The target is a bacterial NADPH-dependent oxidoreductase, and the binder is a nanobody. The site centers on a beta strand of the enzyme, together with the helices and loops around it.

Target sequence: MITIIAGTNRPDANSRKVAHSLLRFYENAGKQAQILDLADLPQEIFLPESYGEKPAGFQPFADSVLASSGLHVVTPEYNGGFPGILKYFIDMLPFPESFEDRPVAFTGVAAGMFGALRPVEQLQQIFAYRNAHIYPSRVFIMKVNDVLNDAGELDDAEIAGRLKEQSEGFAAFVAQLNKK

Starting nanobody: QVQLQESGGGLVQAGGSLRLSCAASGGTLSINIMGWFRQAPGKEREFVAASNWNTGPTYYADSVRGRFTISRDNAKNTVYLEMNSLKPEDTAVYYCAATYSVFSDQSVGRRYDFWGQGTQVTVSS

All structures and binding effects here are model predictions, and experiments might show something different. Residues are numbered sequentially along each chain, without an antibody numbering scheme.

At the start, Tyr100 and Val102 in the nanobody's CDR3 loop form backbone hydrogen bonds with the target's Ile35, while CDR1 lies against target residues Glu27 and Gly30 through Gln34. Each trial makes replacements in the template, the best nanobody so far, and they carry forward only when the variant becomes the new template.

## Trial 1: Positions 29 and 104

Leu29Phe with Ser104Ala is predicted to weaken binding greatly. Leu29 rests against the target's Glu27, Gly30, Lys31 and Gln32, and Ser104 against its Gly57. The variant cannot be placed reliably on the target. A rigid ring may fit poorly where leucine sat, but losing the serine hydroxyl could also matter.

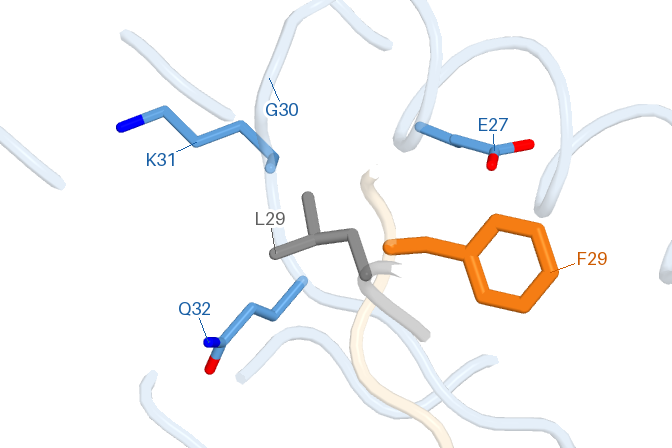
Leu29Phe beside target Glu27, Gly30, Lys31 and Gln32, with the old side chain gray, the new one orange and target residues blue. Throughout, dashed lines are the polar contacts of just the one model drawn; only those that persist from model to model count as bonds in the text.

## Trial 2: Positions 30, 54 and 110

Together, Ser30Asn, Asn54Tyr and Arg110Trp are predicted to weaken binding sharply, leaving no dependable model of the complex. Ser30 touches the target's Leu23 and hydrogen bonds to its Glu27 and Ala33, while Asn54 and Arg110 only graze the surface. Crowding at position 30 is plausible, as is interference from either new ring.

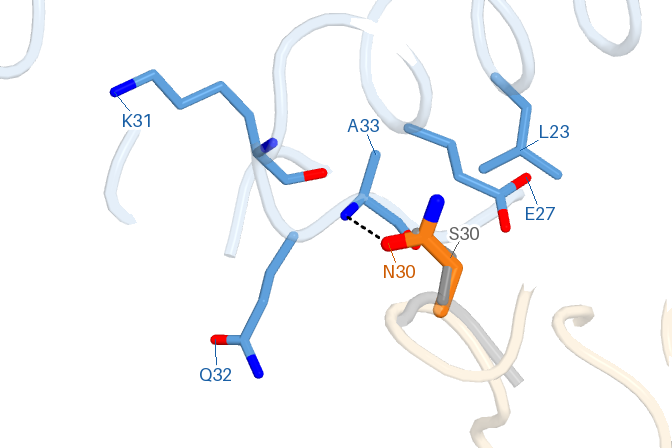
Ser30Asn near target Leu23, Glu27 and Ala33.

## Trial 3: Positions 32 and 101

Asn32Ser and Ser101Tyr are predicted to strengthen binding, and both enter the template. Ser101 hardly reached the target's Ile35, whereas tyrosine spreads across its Arg16, His20, Ile35 and Asp37 and hydrogen bonds to His20. The binder's Arg110 also gains a hydrogen bond to the backbone of target Ala39.

In exchange, binder positions 32 and 28 lose hydrogen bonds to target Gln34 and Glu27, respectively. The ring's broad contact may outweigh these losses, though this trial does not separate the replacements.

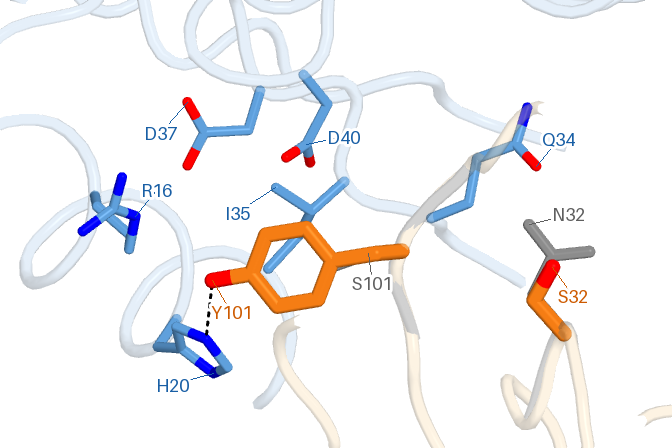
Ser101Tyr and Asn32Ser with target Arg16, His20, Gln34, Ile35 and Asp37.

## Trial 4: Positions 29, 100 and 101

Combining Leu29Phe, Tyr100Leu and Tyr101Gly is predicted to weaken binding severely. No reliable complex emerges. Glycine removes the ring covering the target's His20 and Ile35, leucine cannot reproduce Tyr100's hydrogen bond to target Glu27, and phenylalanine reshapes the contact with the target loop at Gly30. Any of these could contribute.

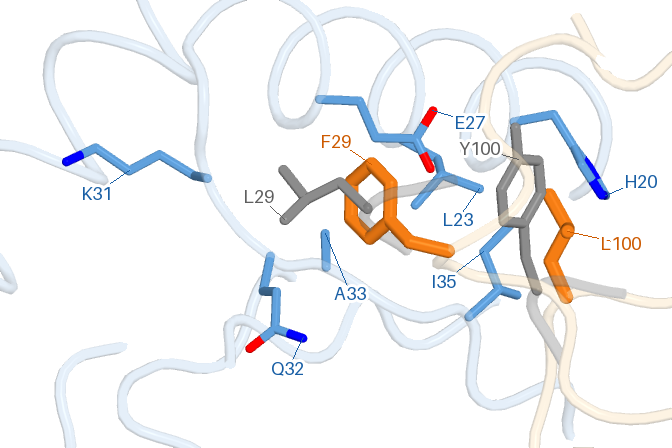
Tyr100Leu and Leu29Phe near target Leu23, Glu27, Gln32 and Ile35.

## Trial 5: Positions 29, 101 and 113

Leu29Tyr, Tyr101Leu and Asp113Trp are predicted to weaken binding greatly. In the template, both Tyr101 and Asp113 hydrogen bond to the target's His20. Replacing both partners while enlarging residue 29 may disturb CDR3 and CDR1 at once, but the variant's placement is too uncertain to tell.

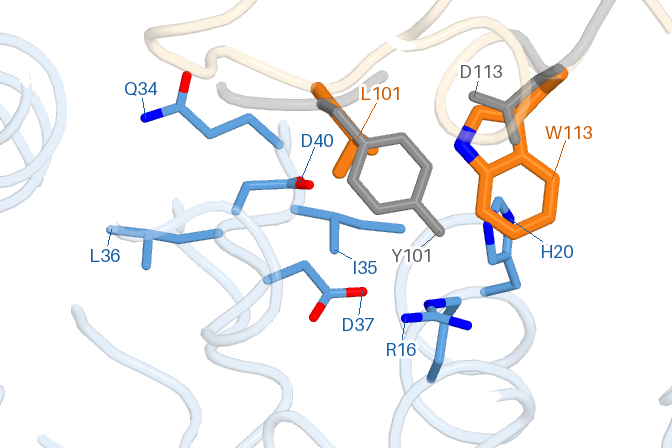
Tyr101Leu and Asp113Trp overlaid on the template's pose, near target Arg16, His20 and Ile35.

## Trial 6: Positions 100, 103 and 111

The combination of Tyr100Asn, Phe103Leu and Arg111Lys is predicted to strengthen binding and becomes the template. Asn100 gives up the hydrogen bond to target Glu27 but still touches Leu23 and pairs with the Ile35 backbone, so a ring is unnecessary here. Leu103 largely withdraws from target Asp40, while Lys111 preserves the salt bridges to target Asp37 and Asp40.

Elsewhere, the binder's Leu29 gains a backbone hydrogen bond with target Ala33, Ser32 bonds to target Gln34, and Asn54 meets target Met1. Some contacts disappear, including Ser30's bond to target Ala33. The smaller side chains may collectively let CDR1 settle better along the strand.

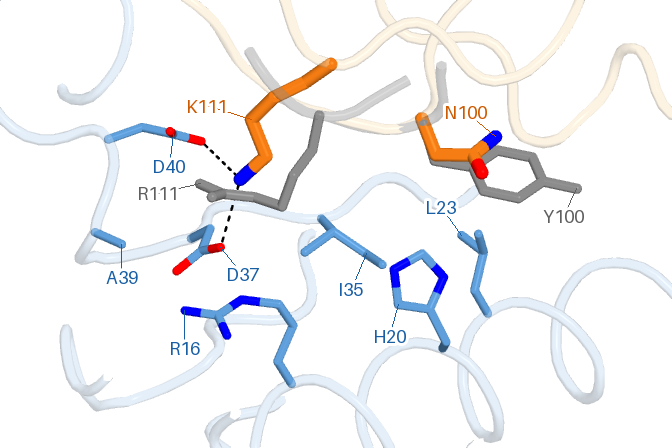
Tyr100Asn and Arg111Lys with target Leu23, Ile35, Asp37 and Asp40.

## Trial 7: Positions 32 and 111

Ser32Arg plus Lys111Val is predicted to weaken binding drastically, with no trustworthy bound arrangement. Arginine may be too long for the spot where Ser32 bonds to the target's Gln34, and uncharged valine cannot form lysine's salt bridges to target Asp37 and Asp40.

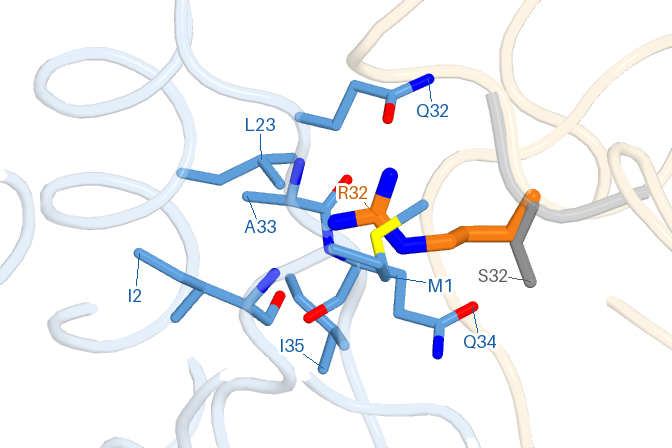
Ser32Arg overlaid on the template's pose, near target Met1, Gln32 and Gln34.

## Trial 8: Positions 30 and 104

Making Ser30Arg and Ser104Asn together is predicted to weaken binding greatly. Ser30 lies against the target's Leu23 and bonds to its Glu27, while Ser104 nestles against its Gly57 and Phe61. The new contacts cannot be read with confidence, but either site may lack room for a larger residue, even with an acidic partner near the arginine.

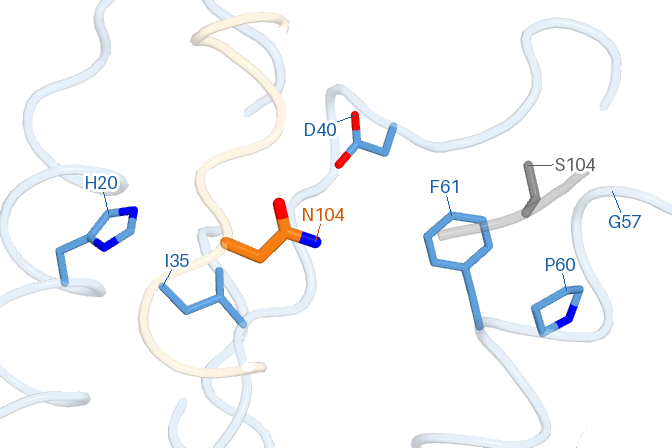
Ser104Asn overlaid on the template's pose, near target Asp40, Gly57 and Phe61.

## Trial 9: Positions 29, 101 and 111

Leu29Phe, Tyr101Gly and Lys111Leu are predicted to weaken binding severely, and the nanobody finds no convincing placement. Tyr101 and Lys111 both contact the target's Asp37, so removing the ring and the charge probably strips that patch of its partners. Phenylalanine's share is unclear because it again arrives with other replacements.

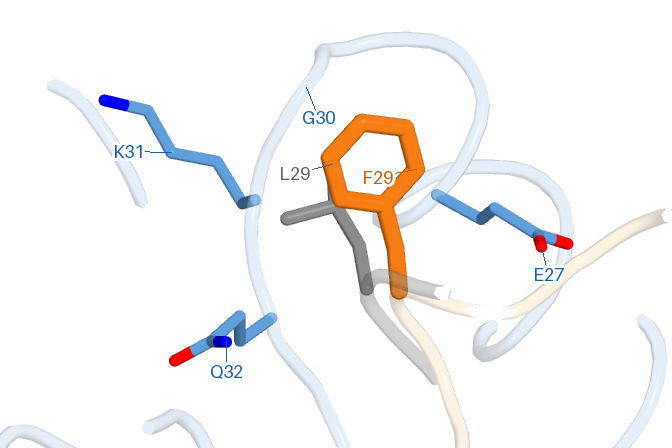
Leu29Phe with target Glu27, Gly30, Lys31 and Gln32.

## Trial 10: Leucine at 101

On its own, Tyr101Leu is predicted to weaken binding. Leucine still touches the target's Ile35 but loses His20 and Asp37, and the binder's Lys111 loses its salt bridge to Asp37. Hydrophobic contact alone seems insufficient on this partly polar patch.

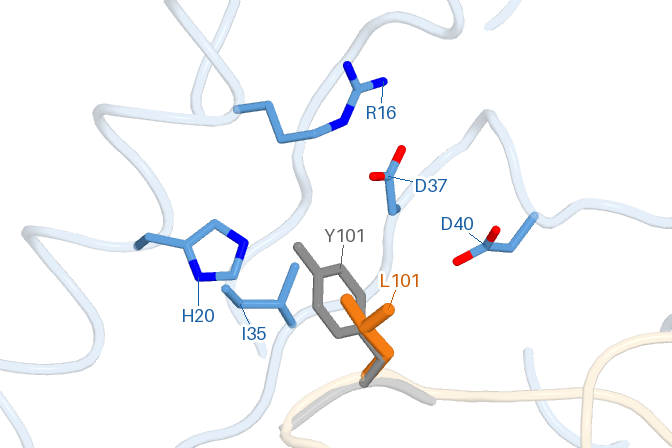
Tyr101Leu beside target His20, Ile35 and Asp37.

## Trial 11: Positions 27 and 30

Gly27Glu paired with Ser30Gly is predicted to weaken binding sharply. The binder's Gly27 just brushes the target's Glu27, so a glutamate there could be repelled. Glycine at 30 removes a side chain lying by target Leu23 and Glu27 and may loosen the loop. Without a reliable complex, both explanations are tentative.

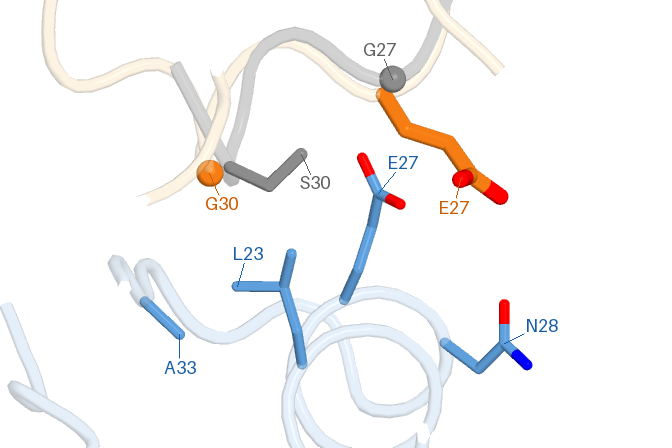
Ser30Gly and Gly27Glu overlaid on the template's pose, near target Leu23, Glu27 and Ala33.

## Trial 12: Positions 27 and 101

Gly27Phe and Tyr101Met are predicted to weaken binding greatly. Phe27 gains contact with the target's Glu27, and Met101 retains target Ile35 and Asp37 but loses His20. The salt bridge from Lys111 to target Asp37 also disappears. The added packing apparently cannot make up for these losses.

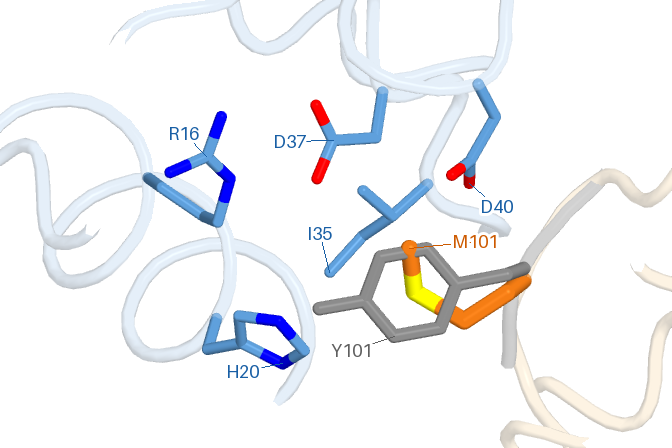
Tyr101Met beside target His20, Ile35 and Asp37.

## Trial 13: Glutamine at 101

Tyr101Gln alone is predicted to weaken binding by a wide margin. Although glutamine can hydrogen bond, it only rests on the target's Ile35, and Lys111 again loses its bridge to target Asp37. Taken with the leucine result, this suggests that the patch favors tyrosine's combination of reach, flat surface and polar tip.

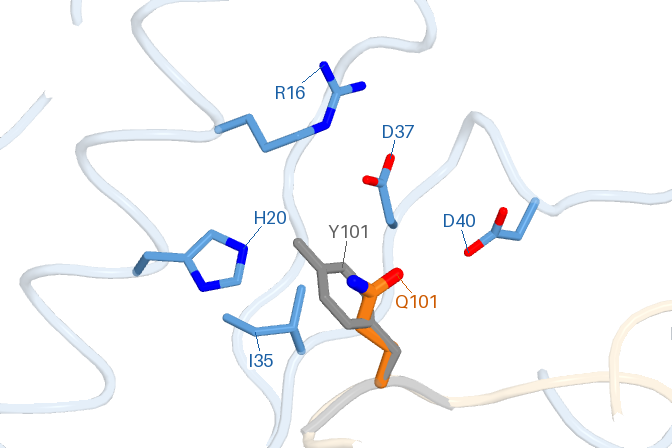
Tyr101Gln beside target His20, Ile35 and Asp37.

## Trial 14: Position 109

Gly109Glu is predicted to strengthen binding greatly and joins the template. Neither glycine nor glutamate makes lasting contact with the target, so direct contacts do not explain the gain.

Elsewhere, the binder's Leu29, Ile31 and Asn54 gain hydrogen bonds to target Gln32, while Lys111 loses its bridge to target Asp37 and Val102 leaves target Ser64. Replacing a flexible glycine may reshape CDR3 and shift how the whole nanobody sits.

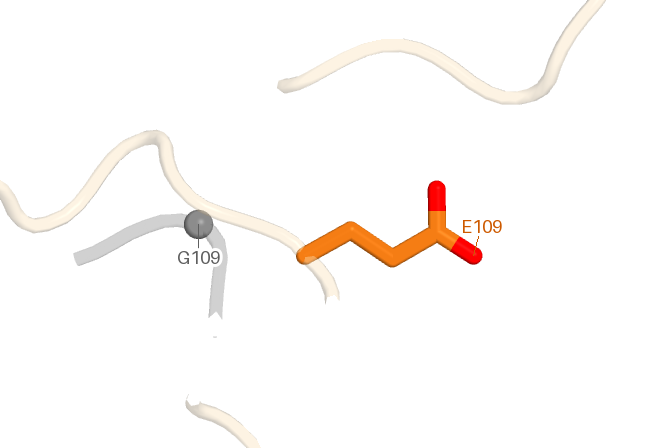
Gly109Glu, with no target residue close enough to be drawn.

## Trial 15: Position 32

The single replacement Ser32Gly is predicted to weaken binding severely. The hydrogen bond to the target's Gln34 vanishes, along with the backbone bonds from binder Leu29 and Ile31 to target Gln32. This small side chain appears to help hold the surrounding loop in place.

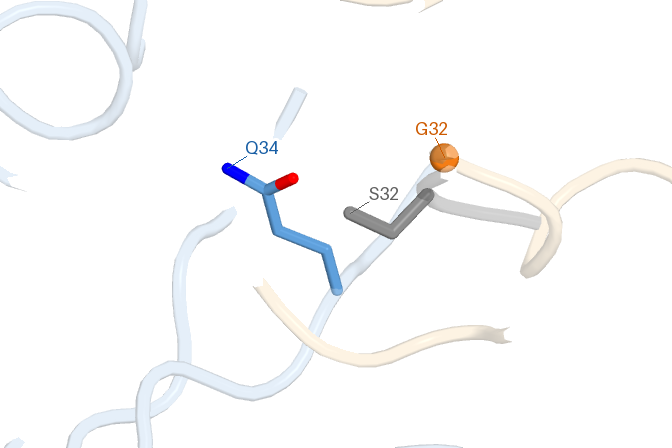
Ser32Gly next to target Gln34.

## Trial 16: Positions 29 and 30

Leu29Trp with Ser30Phe is predicted to weaken binding greatly. Trp29 touches only the target's Glu27, losing leucine's fit against the loop and its backbone bonds to target Gln32 and Ala33. Phe30 leaves target Leu23, and the binder's Ile31 and Asn54 lose their bonds to Gln32. The bulky pair probably pushes CDR1 away from the strand.

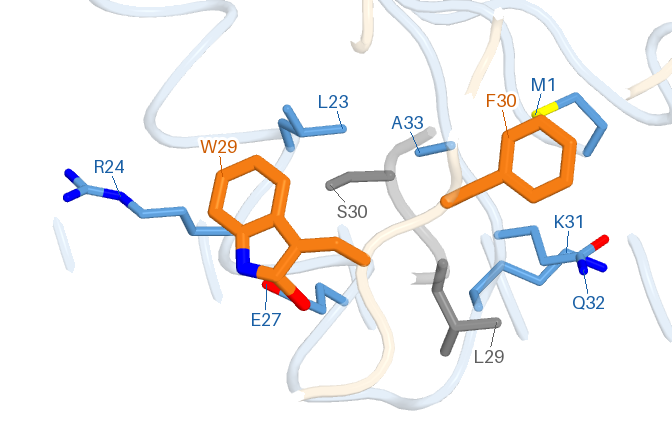
Leu29Trp and Ser30Phe near target Leu23, Glu27, Gln32 and Ala33.

## What this target wants

The best design is the template from trial 14, carrying Asn32Ser, Tyr100Asn, Ser101Tyr, Phe103Leu, Gly109Glu and Arg111Lys. It is predicted to bind far more strongly than the starting nanobody, with a confidently modelled interface.

Final nanobody: QVQLQESGGGLVQAGGSLRLSCAASGGTLSISIMGWFRQAPGKEREFVAASNWNTGPTYYADSVRGRFTISRDNAKNTVYLEMNSLKPEDTAVYYCAATNYVLSDQSVERKYDFWGQGTQVTVSS

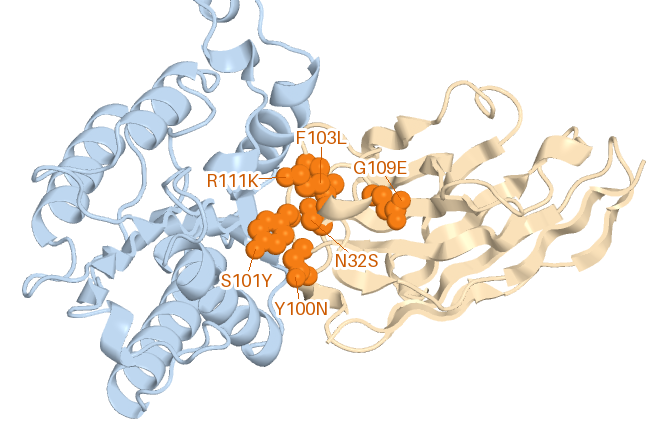
The final complex, with the target pale blue, the binder pale orange and side chains that differ from the start as orange spheres.

The predictions favor a binder that pairs its backbone with the target's strand: Leu29 with target Ala33, and Asn100 and Val102 with target Ile35. Val102 also supplies a compact hydrophobic side chain against the target's Leu36, Pro60 and Phe61. Tyrosine is preferred at 101 to cover the patch around target His20, and serine at 32 to bond with target Gln34. Glutamate at 109 helps, apparently indirectly. Small serines at 30 and 104 and a positive charge at 111, facing target Asp40, also look favorable, though that evidence comes from combined replacements.

The predictions argue against glycine at 32 and against trading Tyr101 for a nonaromatic side chain. They also suggest avoiding extra bulk in CDR1: every variant with an aromatic residue at 29 or a larger residue at 30 fares much worse, although none of those replacements is tested alone.